The target is a bacterial protein containing a ribbon-helix-helix domain, a fold commonly used to bind DNA. Its site is a mostly helical surface, with hydrophobic side chains in the middle and polar and charged ones around them.

Target sequence: MSALERATSTTLVGRNIRVNGRRTSARLEPSMWTAFYDIARREGRHVDDIATEIANLKRPETSLTAALRVFIMAYYREAATEQGHKDAGHGMREPAQVWSNQGTFSEALEAVSQLVSVAA

Starting binder sequence: NKTEKVIELIDEKYEQLSIKFEANFKILQEAASGEREMSEEEVEEYFESQEELLELMIELKEKRKKLLQ

Predicted complex (target, then binder):
Amino acid sequence: MSALERATSTTLVGRNIRVNGRRTSARLEPSMWTAFYDIARREGRHVDDIATEIANLKRPETSLTAALRVFIMAYYREAATEQGHKDAGHGMREPAQVWSNQGTFSEALEAVSQLVSVAA
Amino acid sequence: NKTEKVIELIDEKYEQLSIKFEANFKILQEAASGEREMSEEEVEEYFESQEELLELMIELKEKRKKLLQ
């Protein structure tokens, strides 16, 4: 295992995304990028559209990077929690195959709006 | 010289945390898709671990940035 491979794995990854039609750069951990693209695929949305919603919801003082991290973490927490409810037979009305589309995304956006009031 | 050694230690620790973060995140992704069964309590434990790992990773990057000033 070369030192170069090890150093490369610790580097934040900068990627260009479009926010409100403007090219913007964000630097995130590689696993966070993978997760963000996974969310987009699950929701049937483009990453630029999700990033735009997040940017419009966050406070101006909050960086886009911080808001993206909060959104991604909240999304998977909610998605995994809802799947756990279905497995335990809690009587949730959500279809097993469409477990995240209405509630999970909205909860993740809510976490972004609350970040401004909590992270301060 | 000492600053370079501290940066090396930061990068080594960051890599260790990143590996754990990625492994745990995969588990949460599998739980979310139904490929892995997890109780609500287990989901919360993994999520709490992910928050701690992310906070530490961010702190290490901030310390690294300050050392390069």

All structures and outcomes here are computed, and none has been measured. The binder meets the site with two helices. Its Phe21 and Phe25, on the first, cover the target around Met32, while Phe47 and Leu54, on the second, lie against the target's Met73 and Arg69 respectively. Each trial mutates the reference, meaning the best design so far, and is compared with it.

In this binder, F47A/L54M reduces predicted binding. In the reference, Phe47 rests on the target's Met73 and Arg77, and Leu54 on Arg69. Alanine gives up the ring, a plausible cost, but the variant cannot be placed reliably and neither mutation is tested alone.

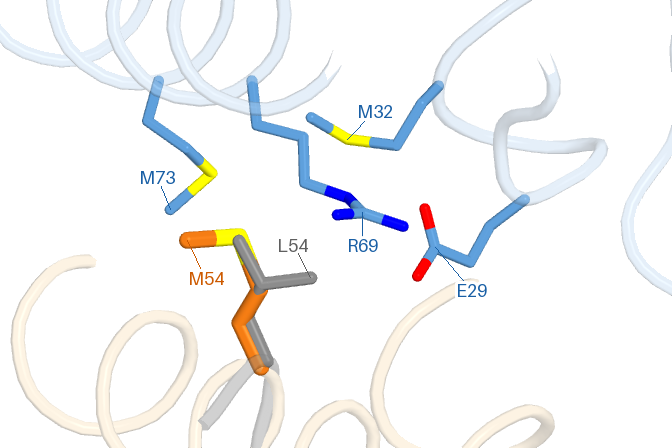
L54M overlaid on the earlier pose near Arg69 and Met73, with the old side chain gray, the new one orange and target residues blue. In every panel, a dashed line is a polar contact in that particular model; a bond that most other predictions lack is treated as absent in the text.

Consider G34S/L54W, which is predicted to worsen binding. The binder's loop residue Gly34 only grazes target Gln83, while position 54 puts a bulky indole where leucine met Arg69. Crowding is possible, as is strain from losing a flexible glycine, but the pose is too uncertain to say.

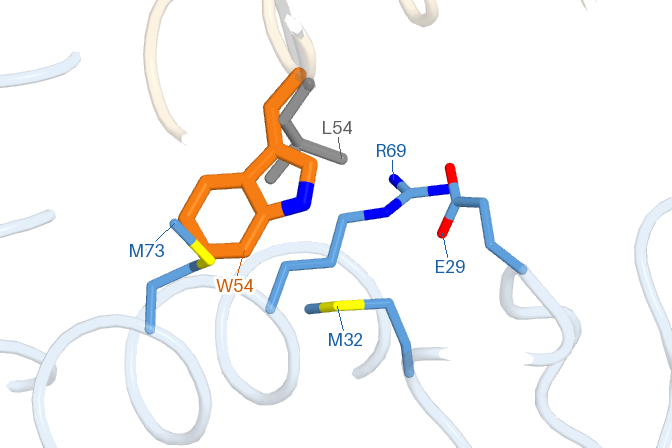
L54W overlaid on the earlier pose near target Arg69 and Met73.

Q29M/A32W is worth a look, because it impairs modelled binding. On the first helix, Gln29 lies against the target's Tyr76, and Ala32 against Ala79 and Ala80. Alanine facing alanines suggests little room for tryptophan, though no dependable pose emerges to confirm it.

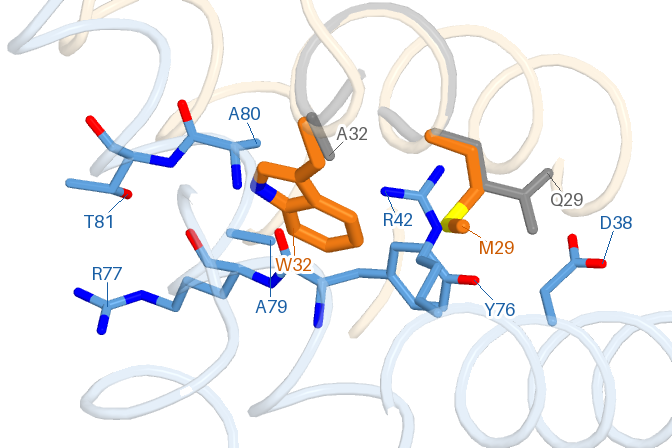
Q29M/A32W overlaid on the earlier pose near target Tyr76, Ala79 and Ala80.

The E37A/L54F variant is expected to bind the target worse. Binder Glu37, in the loop, has no lasting target contact, so suspicion falls on the rigid ring replacing leucine beside target Arg69. The new contacts are unresolved, so that remains an inference.

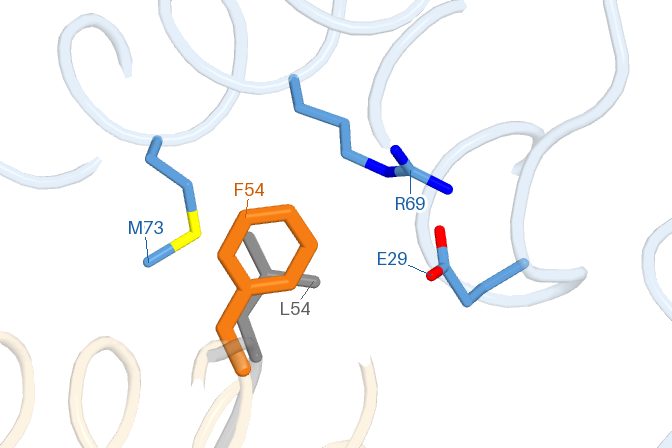
L54F overlaid on the earlier pose near target Arg69 and Met73.

The V43W/L54M mutations compromise predicted affinity and leave the placement unclear. Val43, on the second helix, sits against target Ala80, where tryptophan may be too large. The methionine substitution opposite Arg69 could also contribute.

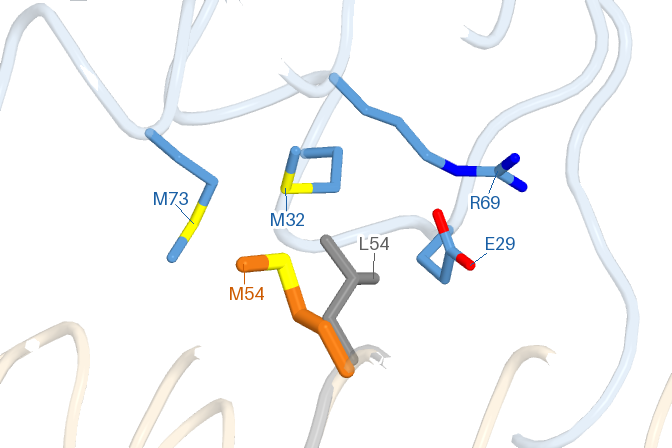
L54M overlaid on the earlier pose near target Glu29, Met32, Arg69 and Met73.

In this binder, D11L/F47W lowers computed binding, again without a trustworthy pose. Binder Asp11 makes no persistent contact, whereas Phe47 lies on the target's Met73 and Arg77. Tryptophan is still aromatic, so if position 47 is responsible, size and shape probably matter too.

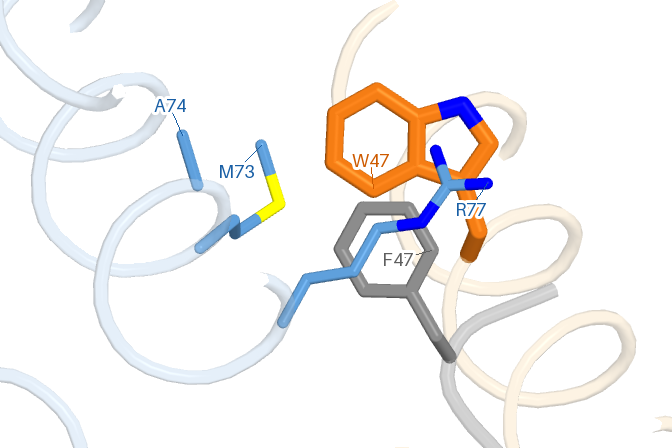
F47W beside target Met73, Ala74 and Arg77.

Consider I19Q/E22D, which improves predicted binding and becomes the reference. On the first helix, Glu22 only brushed target Ser31; the shorter Asp22 hydrogen-bonds to that serine, including its backbone, and lies against Glu29. Gln19 lightly touches target Thr11, where isoleucine had no steady partner, and binder Phe21 also reaches Glu29. The hydrogen bonds are the likeliest explanation, although the mutations are not separated.

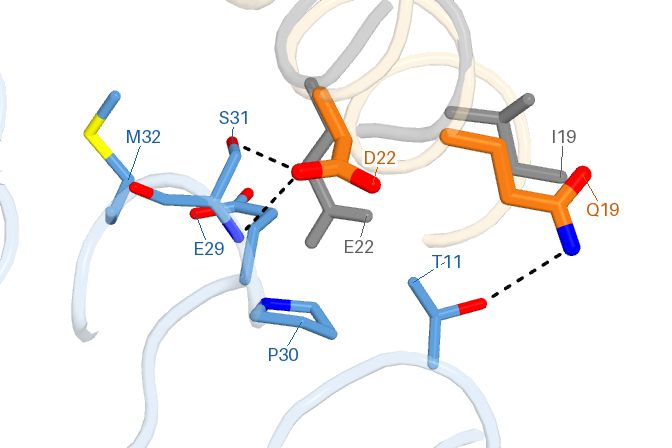
I19Q/E22D near target Thr11, Glu29 and Ser31, with the old binder overlaid on the new pose.

F47H/L54F deserves a look, because it severely impairs predicted binding. In the new reference, Phe47 covers the target's Met73, Ala74 and Arg77, and Leu54 meets Arg69 and Val70. A more polar ring at one position and a bulkier residue at the other may both suit this nonpolar stretch poorly, but the variant has no settled position to inspect.

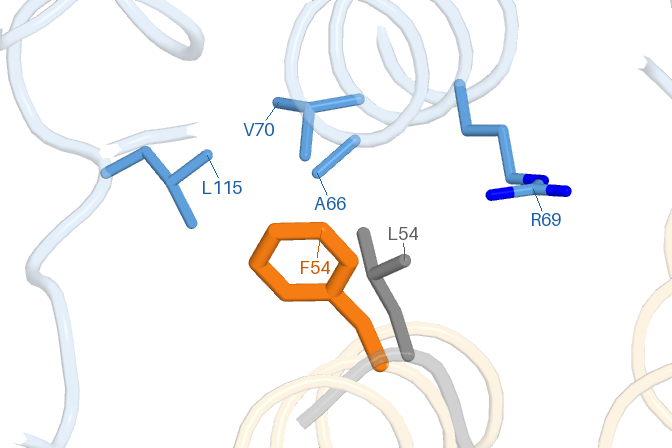
L54F overlaid on the earlier pose near target Arg69 and Val70.

The E44N/Q50N variant is predicted to bind better and is carried forward. On the second helix, Asn50 keeps glutamine's contact with target Met73, while Asn44 gives up glutamate's salt bridge to Arg77 and merely skims it. The pose shifts, bringing binder Ala31 onto Ala80 and Glu37 onto Asp87. Hydrogen bonds from binder Glu15 to Thr11 and Ser18 to Glu29 disappear, as does the Phe21 contact with Glu29. These exchanges do not readily explain the gain, but the salt bridge appears dispensable.

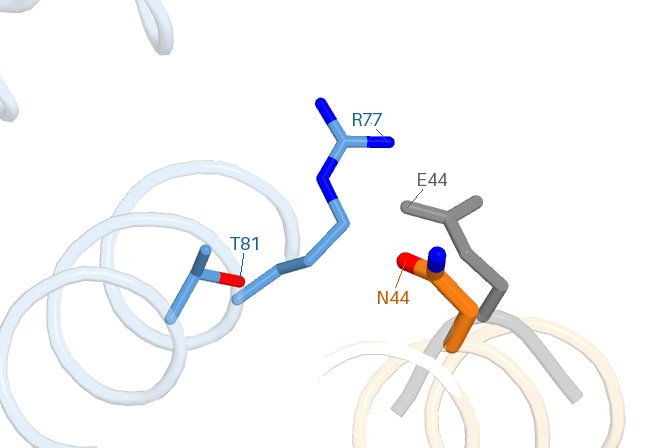
E44N beside target Arg77 and Thr81.

The L28N/I58Y mutations badly compromise expected affinity. Binder Leu28 lightly contacts the target's Tyr76 and Ala80, and Ile58 just reaches Arg69. Asparagine sacrifices hydrophobic surface and favors helices less, while tyrosine adds bulk. Either could matter, and no reliable pose distinguishes them.

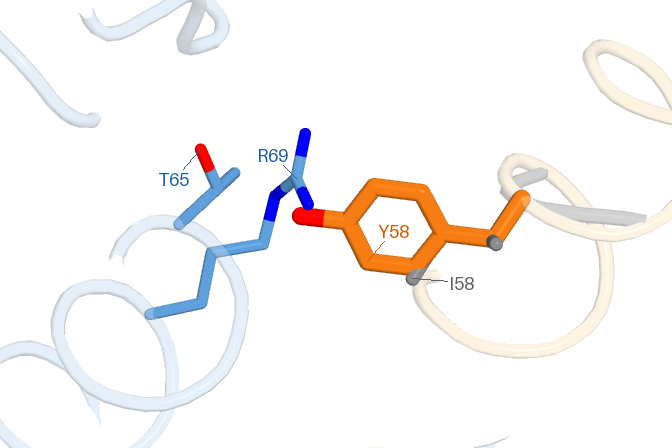
I58Y overlaid on the earlier pose near target Thr65 and Arg69.

In this binder, Y14F/A32S leaves predicted binding about the same, and the reference stays. Ser32 fits against the target's Ala79 and Ala80 as alanine did. Phe14 retains tyrosine's faint contact with Leu12 but not with Glu29. The pose shifts: binder Ser18, Phe21 and Phe47 gain contacts with Glu29, Arg69 and Ala74 respectively, while Ala31 and Glu37 lose theirs. A small polar side chain seems acceptable at position 32.

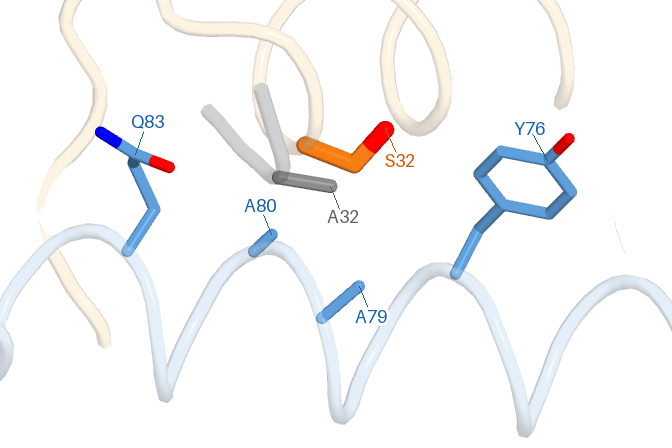
A32S beside target Tyr76, Ala79 and Ala80.

Consider E15L/L54W, which makes modelled binding much worse. Leu15 grazes the target's Arg6 and Thr10, where glutamate had no stable contact in this reference. Trp54 still lies on Arg69, but binder Asn50, one turn away, loses target Met73. The larger ring may disturb the neighboring packing, though Leu15 cannot be cleared.

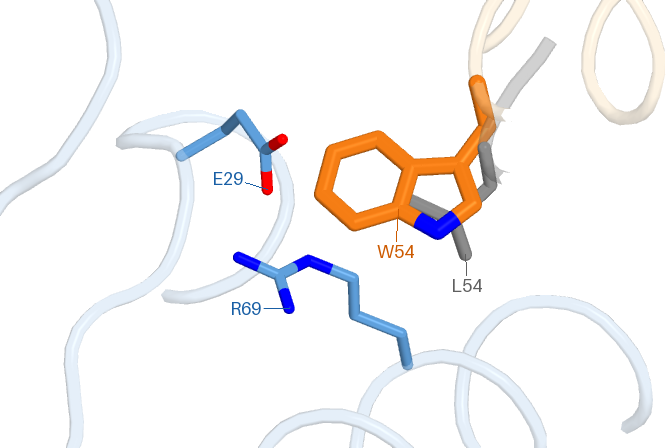
L54W beside target Glu29 and Arg69.

E59A/K61E is worth a look, because it greatly improves predicted binding, making it the new reference. Late in the second helix, Lys61 only brushed target Thr10, whereas Glu61 hydrogen-bonds to Ser63. Ala59 lightly touches Val118, where glutamate had no regular partner. As the pose shifts, binder Tyr14 hydrogen-bonds to Arg69, and Glu15 packs against and hydrogen-bonds to Thr11, while the Ala31 and Glu37 contacts go. The new polar contacts plausibly drive the gain, and an acid may suit the neighborhood of Arg69 better than lysine, but the credit belongs to the pair.

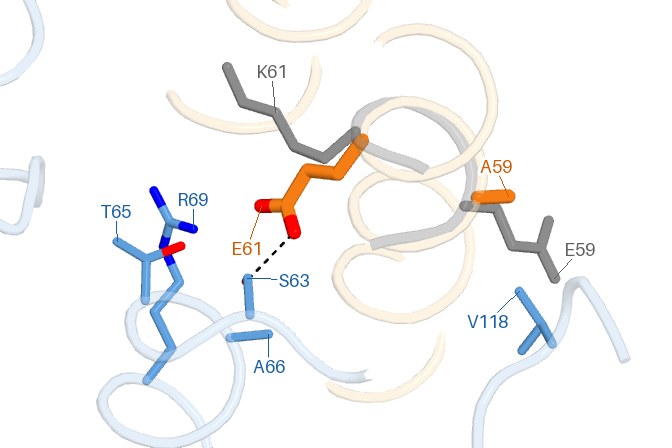
E59A/K61E near target Ser63, Arg69 and Val118, with the old binder overlaid on the new pose.

The E35K/S49A variant is expected to bind about as well and is not kept. Neither loop position 35 nor helical position 49 engages the target consistently, before or after. The hydrogen bond from binder Tyr14 to Arg69 vanishes, suggesting that it is not essential.

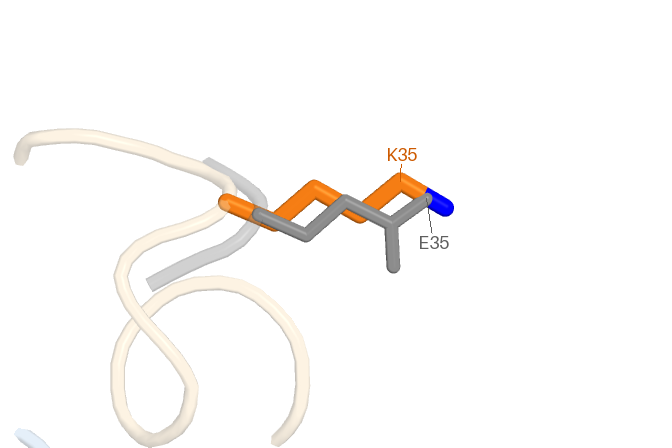
E35K, with no target residue close enough to be drawn.

The F25M/E40P mutations sharply reduce predicted affinity. Phe25 spans the target's Ser31, Met32, Ala35, Ile72, Met73 and Tyr76; the slimmer methionine misses Ser31 and Ala35. On the second helix, Pro40 touches target Gly84 and His85, but lacks glutamate's hydrogen bond to His85 and its contact with Thr81. Tyr14 also lets go of Arg69. Poorer filling of the hydrophobic patch and the missing His85 bond are both credible causes.

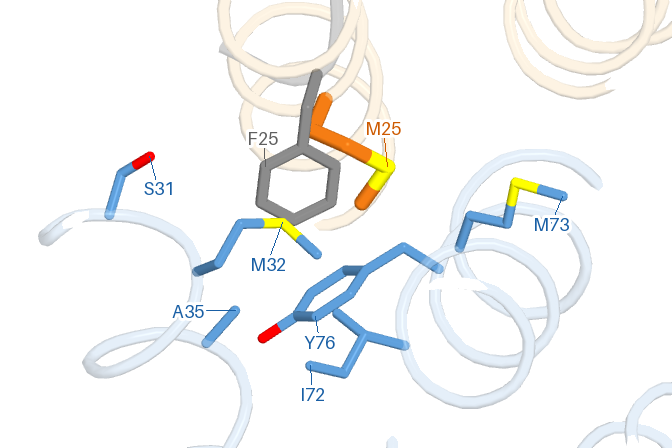
F25M among target Ser31, Met32, Ala35, Ile72, Met73 and Tyr76.

In this binder, D22E/F47E weakens computed binding. Glu22 still touches target Glu29 and hydrogen-bonds to Ser31, so that interaction does not require aspartate. Glu47 forms a salt bridge with Arg77 but abandons Met73 and Ala74, and binder Glu15 switches from Thr11 to Thr10. The salt bridge probably cannot repay the lost hydrophobic packing.

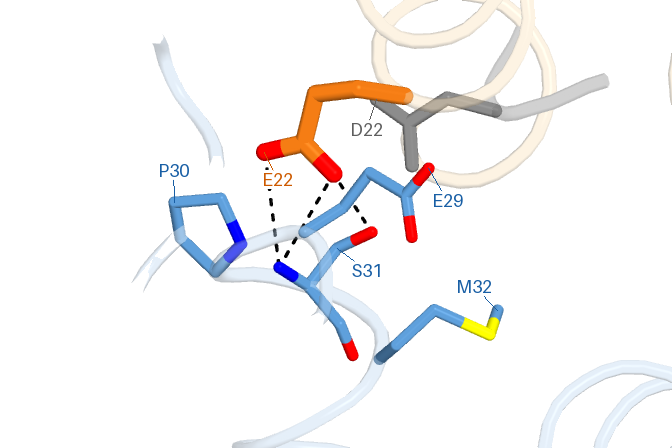
D22E beside target Glu29, Pro30, Ser31 and Met32.

Consider F21E/M57K, which is predicted to bind far worse. Phe21 lay on the target's Met32, Arg69 and Met73, and Met57 on Arg69. The binder now adopts a different pose, with Glu21 glancing off Arg77, Ala80 and Thr81, and Lys57 off Thr81. Burying an acid among methionines and placing lysine against arginine would both be costly, which may explain the move.

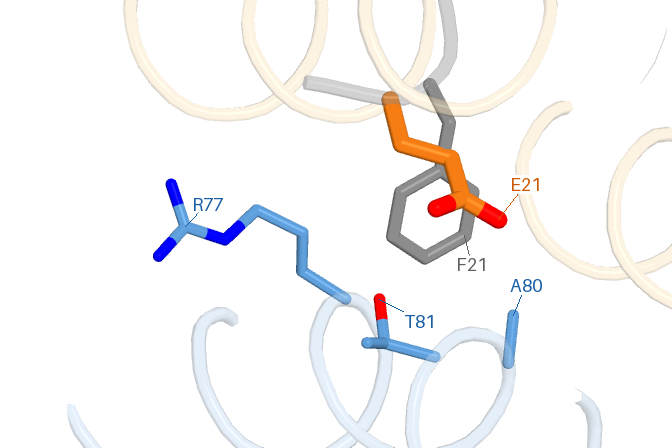
F21E near target Arg77, Ala80 and Thr81, with the old binder overlaid on the new pose.

The best design overall carries I19Q/E22D/E44N/Q50N/E59A/K61E. It is predicted to bind far better than the start, and its interface is modelled with confidence.

Final binder sequence: NKTEKVIELIDEKYEQLSQKFDANFKILQEAASGEREMSEEEVNEYFESNEELLELMIALEEKRKKLLQ

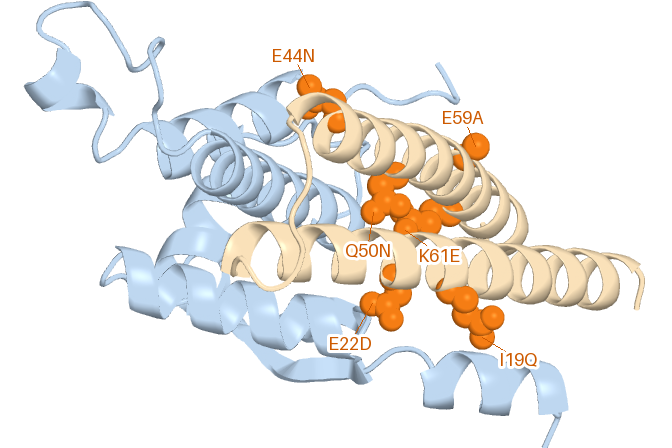
The final complex, with the target pale blue, the binder pale orange and side chains that differ from the start as orange spheres.

For this target, the predictions favor a preserved hydrophobic center: binder Phe21 and Phe25 over the patch around target Met32 and Met73, Phe47 across Met73, Ala74 and Arg77, and Leu54 and Met57 against Arg69. Every variant replacing one of these fares worse, though always with a second mutation present. Near target Ala79 and Ala80 they favor compact residues, alanine or serine at binder position 32 and valine at 43.

Around that center, they favor hydrogen-bonding side chains: an acid at binder position 22 for target Ser31, and glutamates at 61 for Ser63, 15 for Thr11 and 40 for His85. Asparagines serve at 44 and 50. They argue against large rings at 32, 43, 54 and 58, against charges in the hydrophobic center, and against trading aromatic packing for a salt bridge to Arg77.